Here is the target, a bacterial transcriptional regulator of the Crp/Fnr family: MNISLLARDRAFAPITNFTRRSYLPLRRDALWLIKTGVVRTLTVLEDGTAVTLGLWGEGDIVGRVLSQANPYQIECLTPVEATLIPEQNWSEVTQAMLLHMQRSEEFIEILHYKQAESSLLRLFGWLAKRFGQEVEQGKRIDLRLTHQDIADIIGLTRVTVTRLLNEFKRLGVIQRQERQFVVMQDRDPYWHYEI

And here is the starting binder, a nanobody of 119 residues: EVQLVESGGGLVQPGGSLRLSCAASGRTALIKSIGWFRQAPGQEREFVALIRILGDSTDYSDSAKGRFTISRDNAKNTVYLQMNSLKPEDTGVYFCAAKPWKKKRFSYWGQGTQVTVSS

This is the structural model for those sequences.
């Protein structure tokens, strides 16, 4: 059972709309439930470097109280619909809190791959699983991520990300459709495989 | 380059189980899918099972479906084939193979591990 979908279906507070690249207000007395769209949580290091702490979509909760990072920001990567879950209702979203911790660990695991190619590949697989829609050639990631956005997510330079993405396009790992990435997948039956 | 090393083969009684391992090393980002093939004496290699590295979707041959399970561990550099309800006709050398992204062929092969199912 998808715990995030159950939390998404609850009617807590009025839905608030946010535009792409805007920020959700920080509340100490409430959590945000994402109804549609995708946000990232981030901090800024002493040298001004943005560090992505996580990516969160439909059914996820986010909020100031879930992090000790300082500064802490919740940025919309798409248009977002979200609703507040006041503190008195937090017991109703315990499963979403557990999922939040599990997804945080998945994200950390991606960042610890030894090779940049492997880390980027795993990031695309993870994005496709979480935010992808089925298309004829594979899964289209329903996000418009810049090369800088990806760099901030996995801790590489923009130049390195650009080089690796070009390699992935050349290798047939990904392609672009309408400014979104498609992670390519085999659709053929196994008897079409050549030895 | 990519290197594949199988392990876990052996002698087992009919109805028994074995778990084969395929350790992948080298530039593993080149790999689209990893599969298991087997070869009995005097026979051509035949497909057993495949797992796709992105998304973990799987395919099975008709003879493997329902009895064998291909999986990948959290380390993501090792692919397993859990073989249950083994029969004498499952006897053979089991090979791990990897298919690169732009190739139609399984281009990287391990040396194989022997599986023998007999009384």
């Amino acid at each position: 059972m998808n715990i995030s979908l159950l939390a998404r279906d609850r009617a807590f507070a009025p839905i608030t709309n946010f535009t792409r690249r805007s920020y959700l207000p920080l509340r100490r007395d409430a959590l945000w439930l994402i109804k549609t769209g995708v946000v990232r949580t981030l901090t800024v290091l002493e040298d001004g470097t943005a560090v992505t702490l996580g990516l969160w979509g439909e059914g996820d909760i986010v909020g100031r109280v879930l992090s000790q990072a300082n500064p802490y920001q919740i940025e919309c990567l798409t248009p977002v619909e979200a609703t507040l879950i006041p503190e008195q209702n937090w017991s109703e979203v315990t499963q979403a809190m557990l999922l939040h911790m599990q997804r945080s660990e998945e994200f950390i695991e991606i960042l610890h791959y030894k090779q940049a190619e492997s880390s980027l590949l795993r990031l695309f697989g993870w994005l496709a699983k979480r935010f992808g829609q089925e298309v004829e050639q594979g899964k289209r990631i329903d996000l418009r991520l810049t090369h800088q956005d990806i760099a901030d997510i996995i801790g590489l330079t923009r130049v390195t990300v650009t080089r690796l993405l070009n390699e992935f396009k050349r290798l047939g790992v990904i392609q672009r459709q309408e400014r979104q990435f498609v992670v390519m997948q085999d659709r053929d039956p196994y008897w079409h495989y050549e030895i | 380059e990519v290197q594949l090393v199988e392990s876990g083969g052996g002698l087992v009684q009919p109805g028994g189980s074995l778990r084969l391992s395929c350790a992948a090393s080298g530039r593993t980002a080149l790999i689209k899918s990893i599969g298991w093939f087997r070869q009995a004496p005097g026979q051509e290699r035949e497909f057993v099972a495949l797992i796709r590295i992105l998304g973990d979707s799987t395919d099975y041959s008709d003879s493997a479906k329902g009895r064998f399970t291909i999986s990948r561990d959290n380390a993501k550099n090792t692919v397993y084939l859990q073989m249950n309800s083994l029969k004498p006709e499952d006897t053979g050398v089991y090979f791990c193979a990897a298919k690169p992204w732009k190739k139609k062929r399984f281009s990287y092969w391990g040396q194989g591990t022997q599986v023998t199912v007999s009384s």

The site lay toward the target's C-terminus, running from helices bearing Glu117, Arg122 and Leu171 into an acidic, tyrosine-bearing tail between Asp186 and Ile195. The nanobody met it with all three CDR loops and some framework. I number each chain sequentially, without an antibody scheme. Every structure and binding effect you will hear about, however plausible, was computed and not measured.

The first mutant paired R52Y with L54T in CDR2, and the predicted binding verdict was that it worsened. Arg52 had rested on the target's Asp186 and hydrogen-bonded to its Tyr193, while Leu54 lay against its Leu121. The mutant had no reliable placement. Losing a positive charge or a hydrophobic contact could each have mattered, and the starting sequence remained the working design.

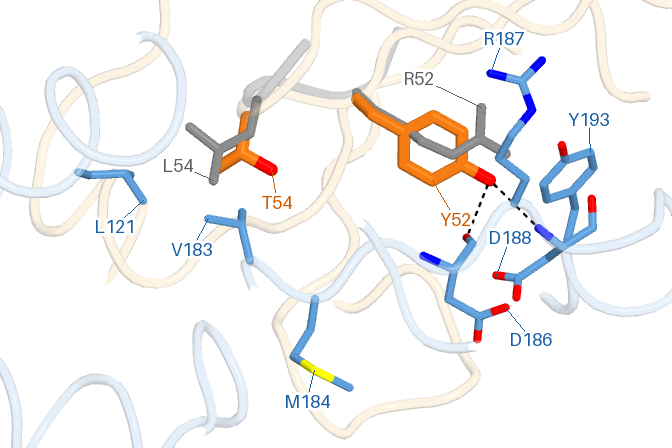
R52Y and L54T near the target's Leu121, Asp186 and Tyr193, with old side chains gray, new ones orange and target residues blue. Each close-up shows one of several predicted models, with close polar atoms joined by dashes; the text follows the consensus of the predictions, so the two can differ.

With I53V in CDR2 and K99R in CDR3, the modelled interaction benefited. Val53, like the isoleucine before it, only grazed the target. Arg99 kept the lysine's salt bridge to the target's Asp186 and also packed against and hydrogen-bonded to its Tyr193, which lost its bonds to the binder's Arg52 and Asp59. Arginine's broad, flat tip may suit an acid beside an aromatic ring, though neither swap was tested alone. This became the working design.

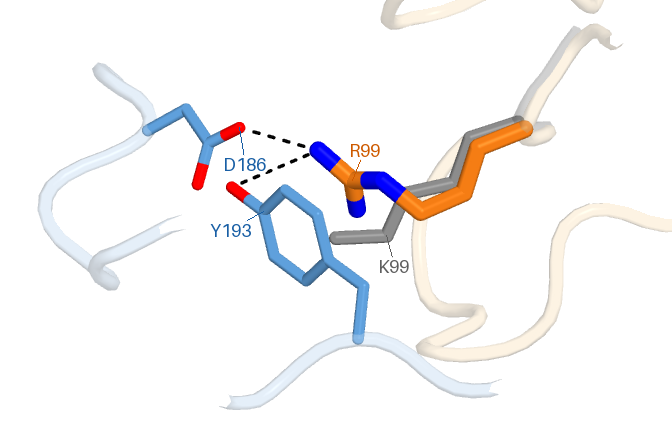
K99R beside the target's Asp186 and Tyr193.

The thing to know about W101L with K104R, both in CDR3, is that they greatly weakened predicted binding. Trp101 had covered the target's Leu171 and Val173, and Lys104 had paired backbone to backbone with its Glu194. No dependable pose emerged. Arginine retains both that backbone and the charge, so I would suspect the smaller leucine, without being able to prove it.

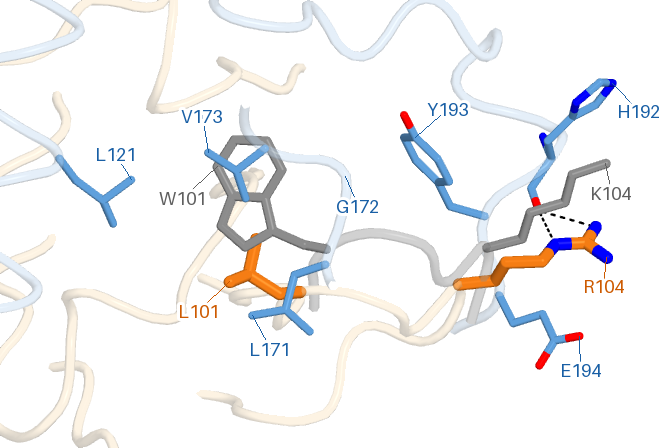
W101L and K104R with the target's Leu171, Val173 and Glu194.

Carrying G26S, R27G, A29V and L30N in CDR1, the modelled complex appeared less stable than with the working design. Gly27 gave up the arginine's salt bridges to the target's Glu117 and Glu167, and Ser26 lost a backbone hydrogen bond to its Gln115. Position 29 shifted from the target's Glu117 to its Phe168, while Asn30 still touched its Leu171. The missing charge pairs seemed the likeliest cost.

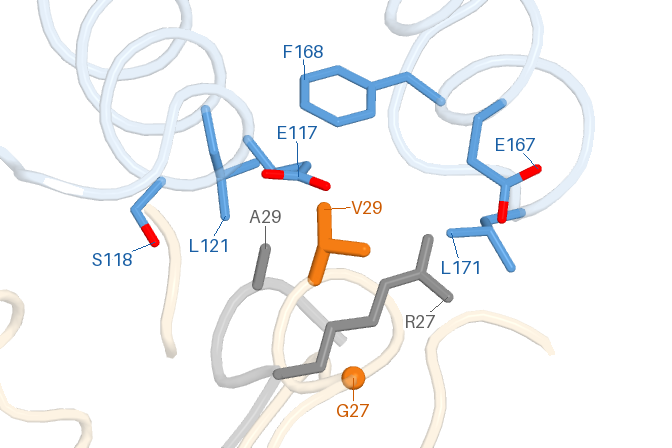
R27G and A29V near the target's Glu117, Glu167 and Phe168.

Computationally, the binder carrying K102Y alone bound very unfavorably compared with the working design. Lys102, in CDR3, had lain across the target's Leu171 and Gly172 and hydrogen-bonded to the backbone of its Arg170. With tyrosine, the binder could not be placed with confidence. A helix ends here, and a flexible, positive side chain probably suits its exposed carbonyls better than a rigid ring does.

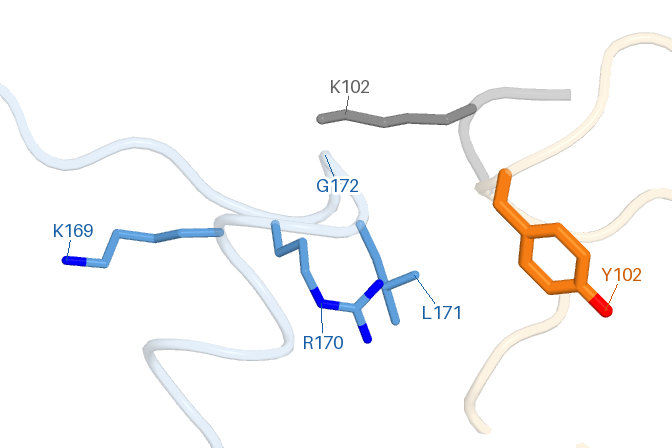
K102Y beside the target's Arg170, Leu171 and Gly172.

R105K, also in CDR3, rendered the binder neither much more nor much less potent in the prediction. Arg105 had made a salt bridge to the target's Glu194 and a hydrogen bond to the backbone of its Ile195. Lysine simply packed against both residues, suggesting that those polar bonds were dispensable. The working design stayed as it was.

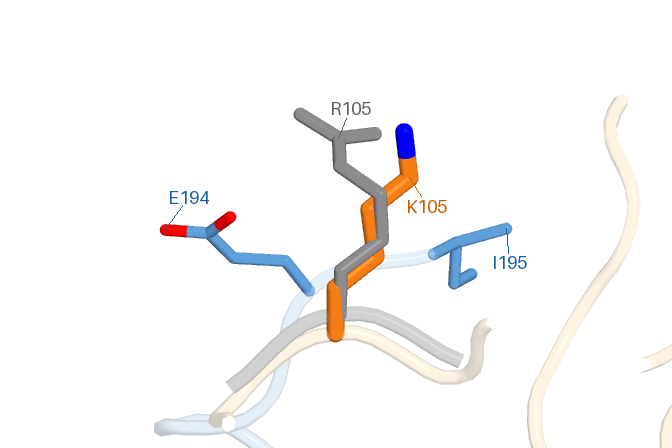
R105K against the target's Glu194 and Ile195.

For L50G in CDR2 together with K102H, the computed verdict was poorer binding. Glycine left nothing to fill Leu50's place against the target's Tyr190 and Tyr193, and the binder's Arg99 also let go of that second tyrosine. His102 still touched the target's Leu171 but made no bond to the backbone of its Arg170. Either swap could have been responsible.

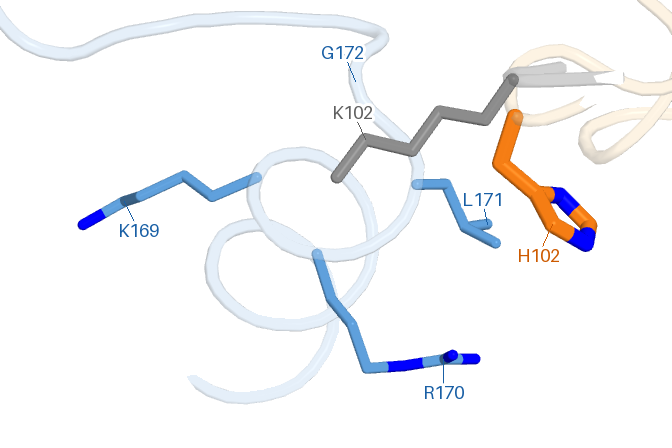
K102H near the target's Arg170, Leu171 and Gly172.

When CDR3 took R99K, P100E, K102S and F106Y together, the predicted interaction suffered badly. Arg99 and Phe106 had both leaned on the target's Tyr193, whereas Pro100 had made no lasting contact. Serine was presumably too short for Lys102's bond to the target's backbone, but with so many swaps and no trustworthy pose, I could not divide the blame.

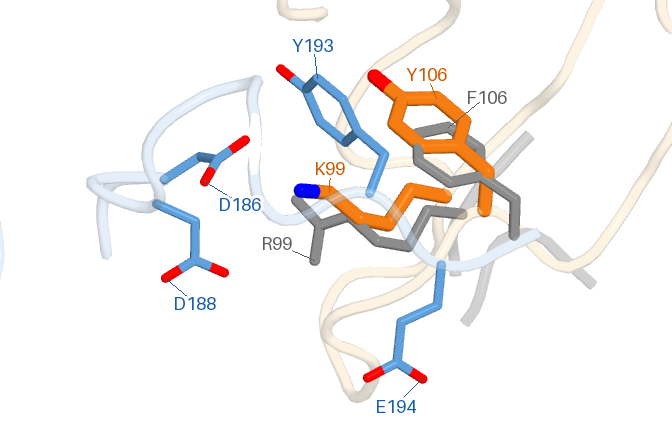
R99K and F106Y near the target's Asp186, Tyr193 and Glu194.

What to know about A29L and K32L in CDR1 is that they weakened the computed interaction. Ala29 had sat against the target's Glu117, and Lys32 against its Asp186. Both swaps put a bulky hydrophobic group beside an acid, plausibly a poor match, although the mutant's placement was too uncertain to show it.

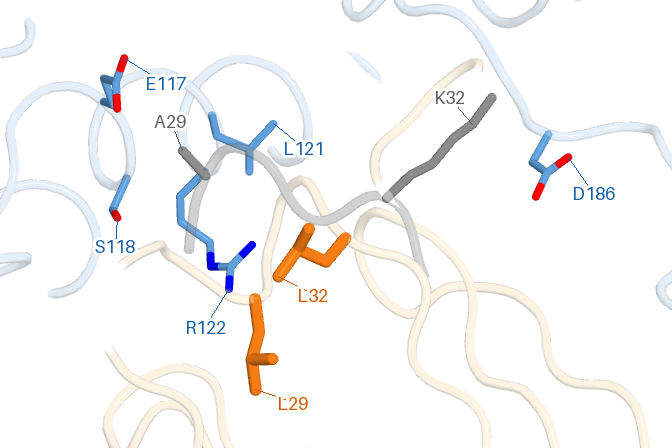
A29L and K32L laid onto the earlier design's pose, near the target's Glu117, Leu121 and Asp186.

With G26S and K102M, the predicted complex looked far less stable than the working design's, and no clear pose was found. Gly26's backbone had bonded to the target's Gln115. Methionine has roughly lysine's shape but cannot donate its hydrogen bond to the target's Arg170 backbone. That fitted a need for the charged tip at 102, though Ser26 may have contributed.

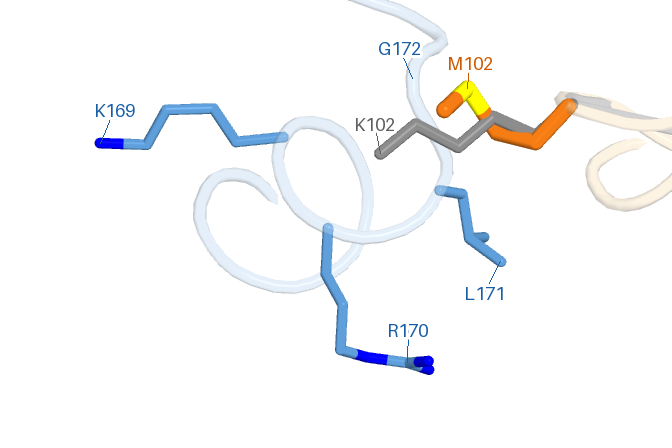
K102M beside the target's Arg170, Leu171 and Gly172.

In the calculations, the binder carrying only W101D bound far less favorably than the working design and had no settled position. A small, charged side chain had replaced the large ring over the target's Leu171 and Val173. Together with the earlier leucine mutant, this suggested that the patch needed a broad hydrophobic cover.

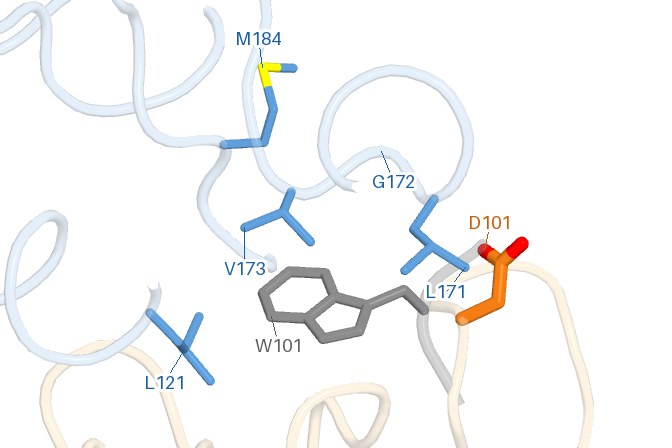
W101D laid onto the earlier design's pose, near the target's Leu171, Val173 and Met184.

K32E by itself rendered the binder far more potent in the prediction. Lys32 had packed on the target's Asp186, which Glu32 hardly reached. The gains came elsewhere: the binder's Arg52 hydrogen-bonded to the target's Asp186 backbone and its Tyr193, and the binder's Asp59 to the backbone of the target's Tyr190. My inference is that glutamate relieved a crowding of positive charge among the binder's own residues, letting Arg52 settle. This became the working design.

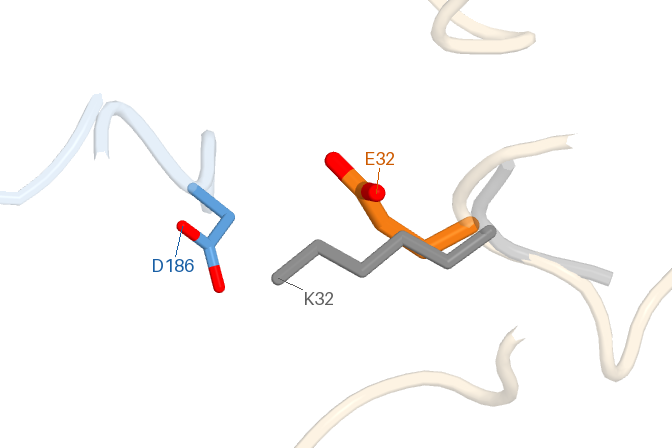
K32E beside the target's Asp186.

Next came S33T, V53Q, G55S and R105I, and the predicted verdict was that binding improved. Where Val53 had made no lasting contact, Gln53 packed on the target's Arg122 and hydrogen-bonded to it through side chain and backbone. Ile105 traded arginine's polar bonds for packing on the target's Glu194 and Ile195. Thr33 stayed clear of the target, and Ser55 only brushed it.

The binder's Asp56 and Lys104 also gained salt bridges, to the target's Lys129 and Asp186 respectively, while its Asp59 loosened from the target's Tyr190. No single swap could claim the credit, and all four entered the working design.

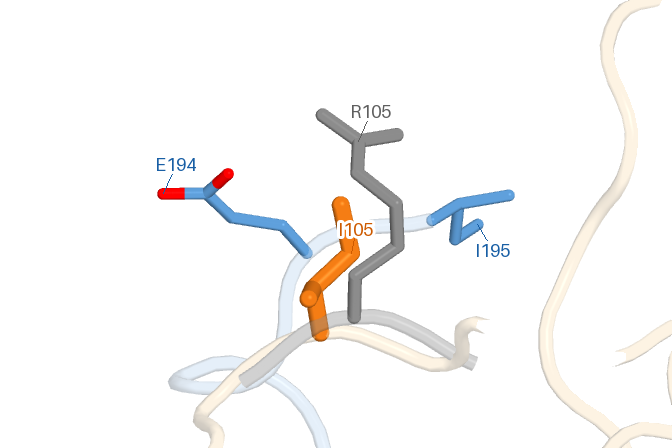
R105I against the target's Glu194 and Ile195.

With the reversal E32K and, in CDR3, K103S, the modelled interaction suffered. Position 32 only skimmed the target before and after, and position 103 held no steady contact either way. However, the binder's Arg99 lost its packing on the target's Asp186, and its Lys104 lost the salt bridge there, as might happen if Lys32 disturbed them. I kept the working design as our reference.

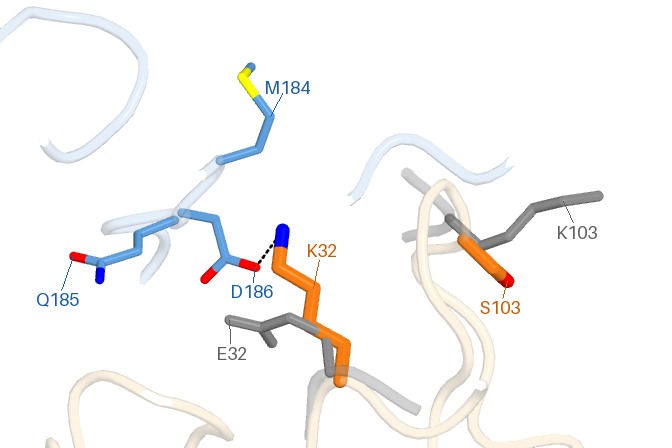
E32K and K103S, with the target's Met184, Gln185 and Asp186.

The point about E32K combined with R52P is that predicted binding was left about the same. Pro52 abandoned arginine's hydrogen bonds to the target's Tyr193 and to the backbone at its Asp186 and Asp188. Meanwhile, Lys32 formed a salt bridge with that Asp186. Perhaps lysine could serve here once its positive neighbor was gone. The working design was unchanged.

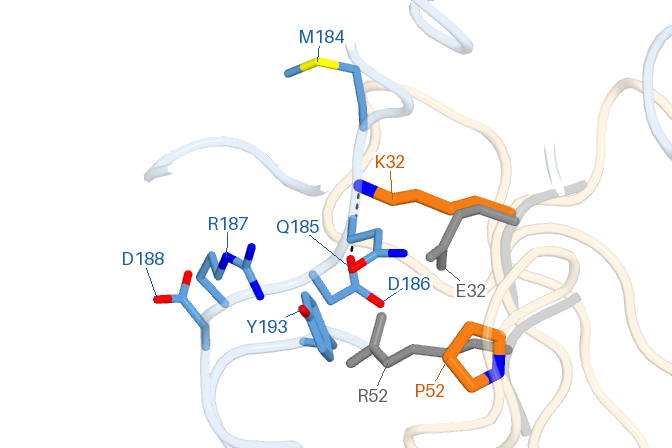
E32K and R52P near the target's Asp186, Asp188 and Tyr193.

Carrying L50K, Q53K, L54T and D59I in CDR2, the computed complex appeared far less stable than the working design's, with no credible pose. Leu50 had packed on the target's Tyr190 and Tyr193, and Leu54 on its Leu121 and Gly125, while Asp59 had been marginal. Removing both leucines and setting Lys53 beside the target's positive Arg122 offered several possible causes.

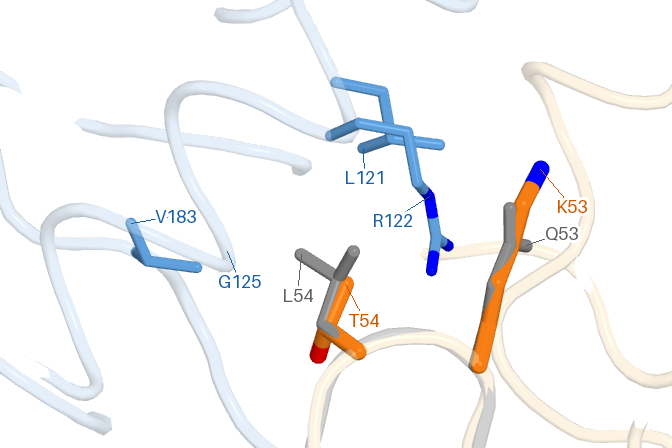
Q53K and L54T laid onto the earlier design's pose, near the target's Leu121, Arg122 and Gly125.

Computationally, the binder carrying E32K alone bound unfavorably compared with the working design. Lys32 packed on the target's Asp186, which glutamate had scarcely touched, but the binder's Arg52 and Arg99 both lost their packing there. This supported the idea that lysine competed with the arginines: a residue can gain a contact while its neighbors pay for it.

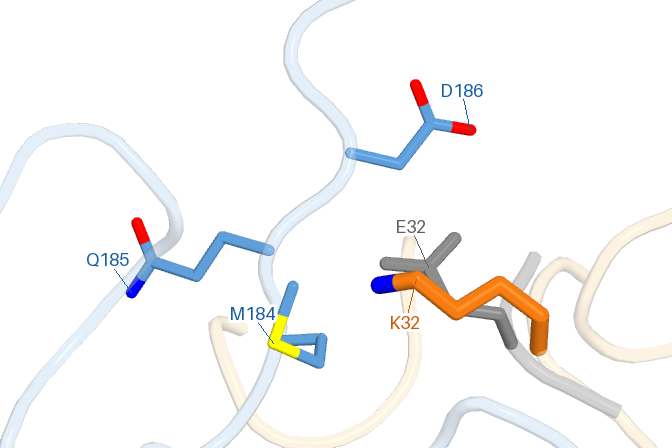
E32K near the target's Met184, Gln185 and Asp186.

L50F with F106Y rendered the binder less potent by prediction. Phe50 touched the target's His192 and Tyr193 in place of its Tyr190 and Tyr193. Tyr106 also turned to the target's His192, giving up phenylalanine's packing on its Tyr193 and backbone bond to its Glu194. The binder's Arg52 and Asp56 lost polar bonds too, so the larger side chains may have displaced the target's tail.

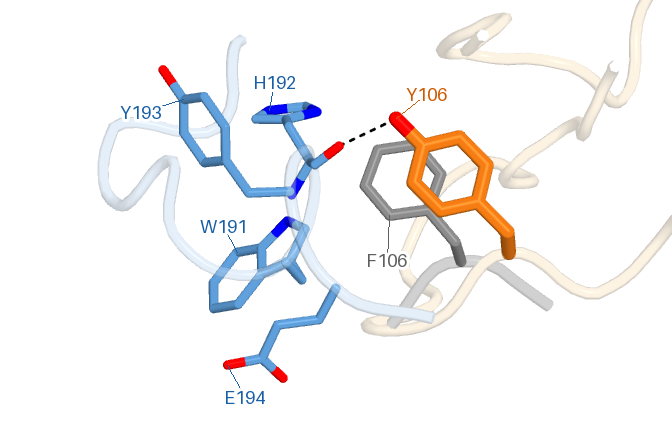
F106Y near the target's His192, Tyr193 and Glu194.

The best design overall therefore differed from the start by K32E, S33T, I53Q, G55S, K99R and R105I. It was predicted to bind far better, with a confidently modelled interface.

Here is its sequence: EVQLVESGGGLVQPGGSLRLSCAASGRTALIETIGWFRQAPGQEREFVALIRQLSDSTDYSDSAKGRFTISRDNAKNTVYLQMNSLKPEDTGVYFCAARPWKKKIFSYWGQGTQVTVSS

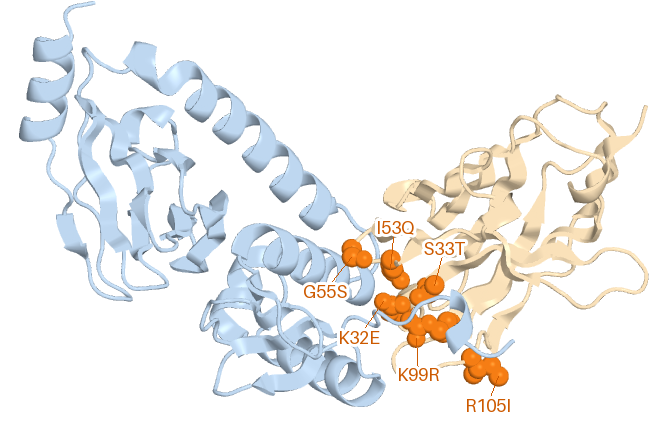
The whole final complex, with the target pale blue, the binder pale orange and the side chains that differ from the start as orange spheres.

So what does this target want? The predictions favor Lys102 reaching the target's Arg170 backbone and Trp101 covering the hydrophobic patch at its Val173, the clearest preferences among the residues left unchanged. Around the target's Asp186 and Tyr193, they favor arginines at 52 and 99 and lysine at 104, supported by an acidic Glu32.

Evidence from combined swaps also favors Leu50 and Phe106 against the target's tail, Leu54 on its Leu121, Arg27 between its Glu117 and Glu167, and a neutral, polar Gln53 at its Arg122. Position 105 tolerated either charged or hydrophobic side chains that could pack along the tail. The predictions argue against replacing Trp101 or Lys102, stripping the CDR2 leucines, enlarging 50 and 106 together, or adding a positive charge at 32 while Arg52 is in place.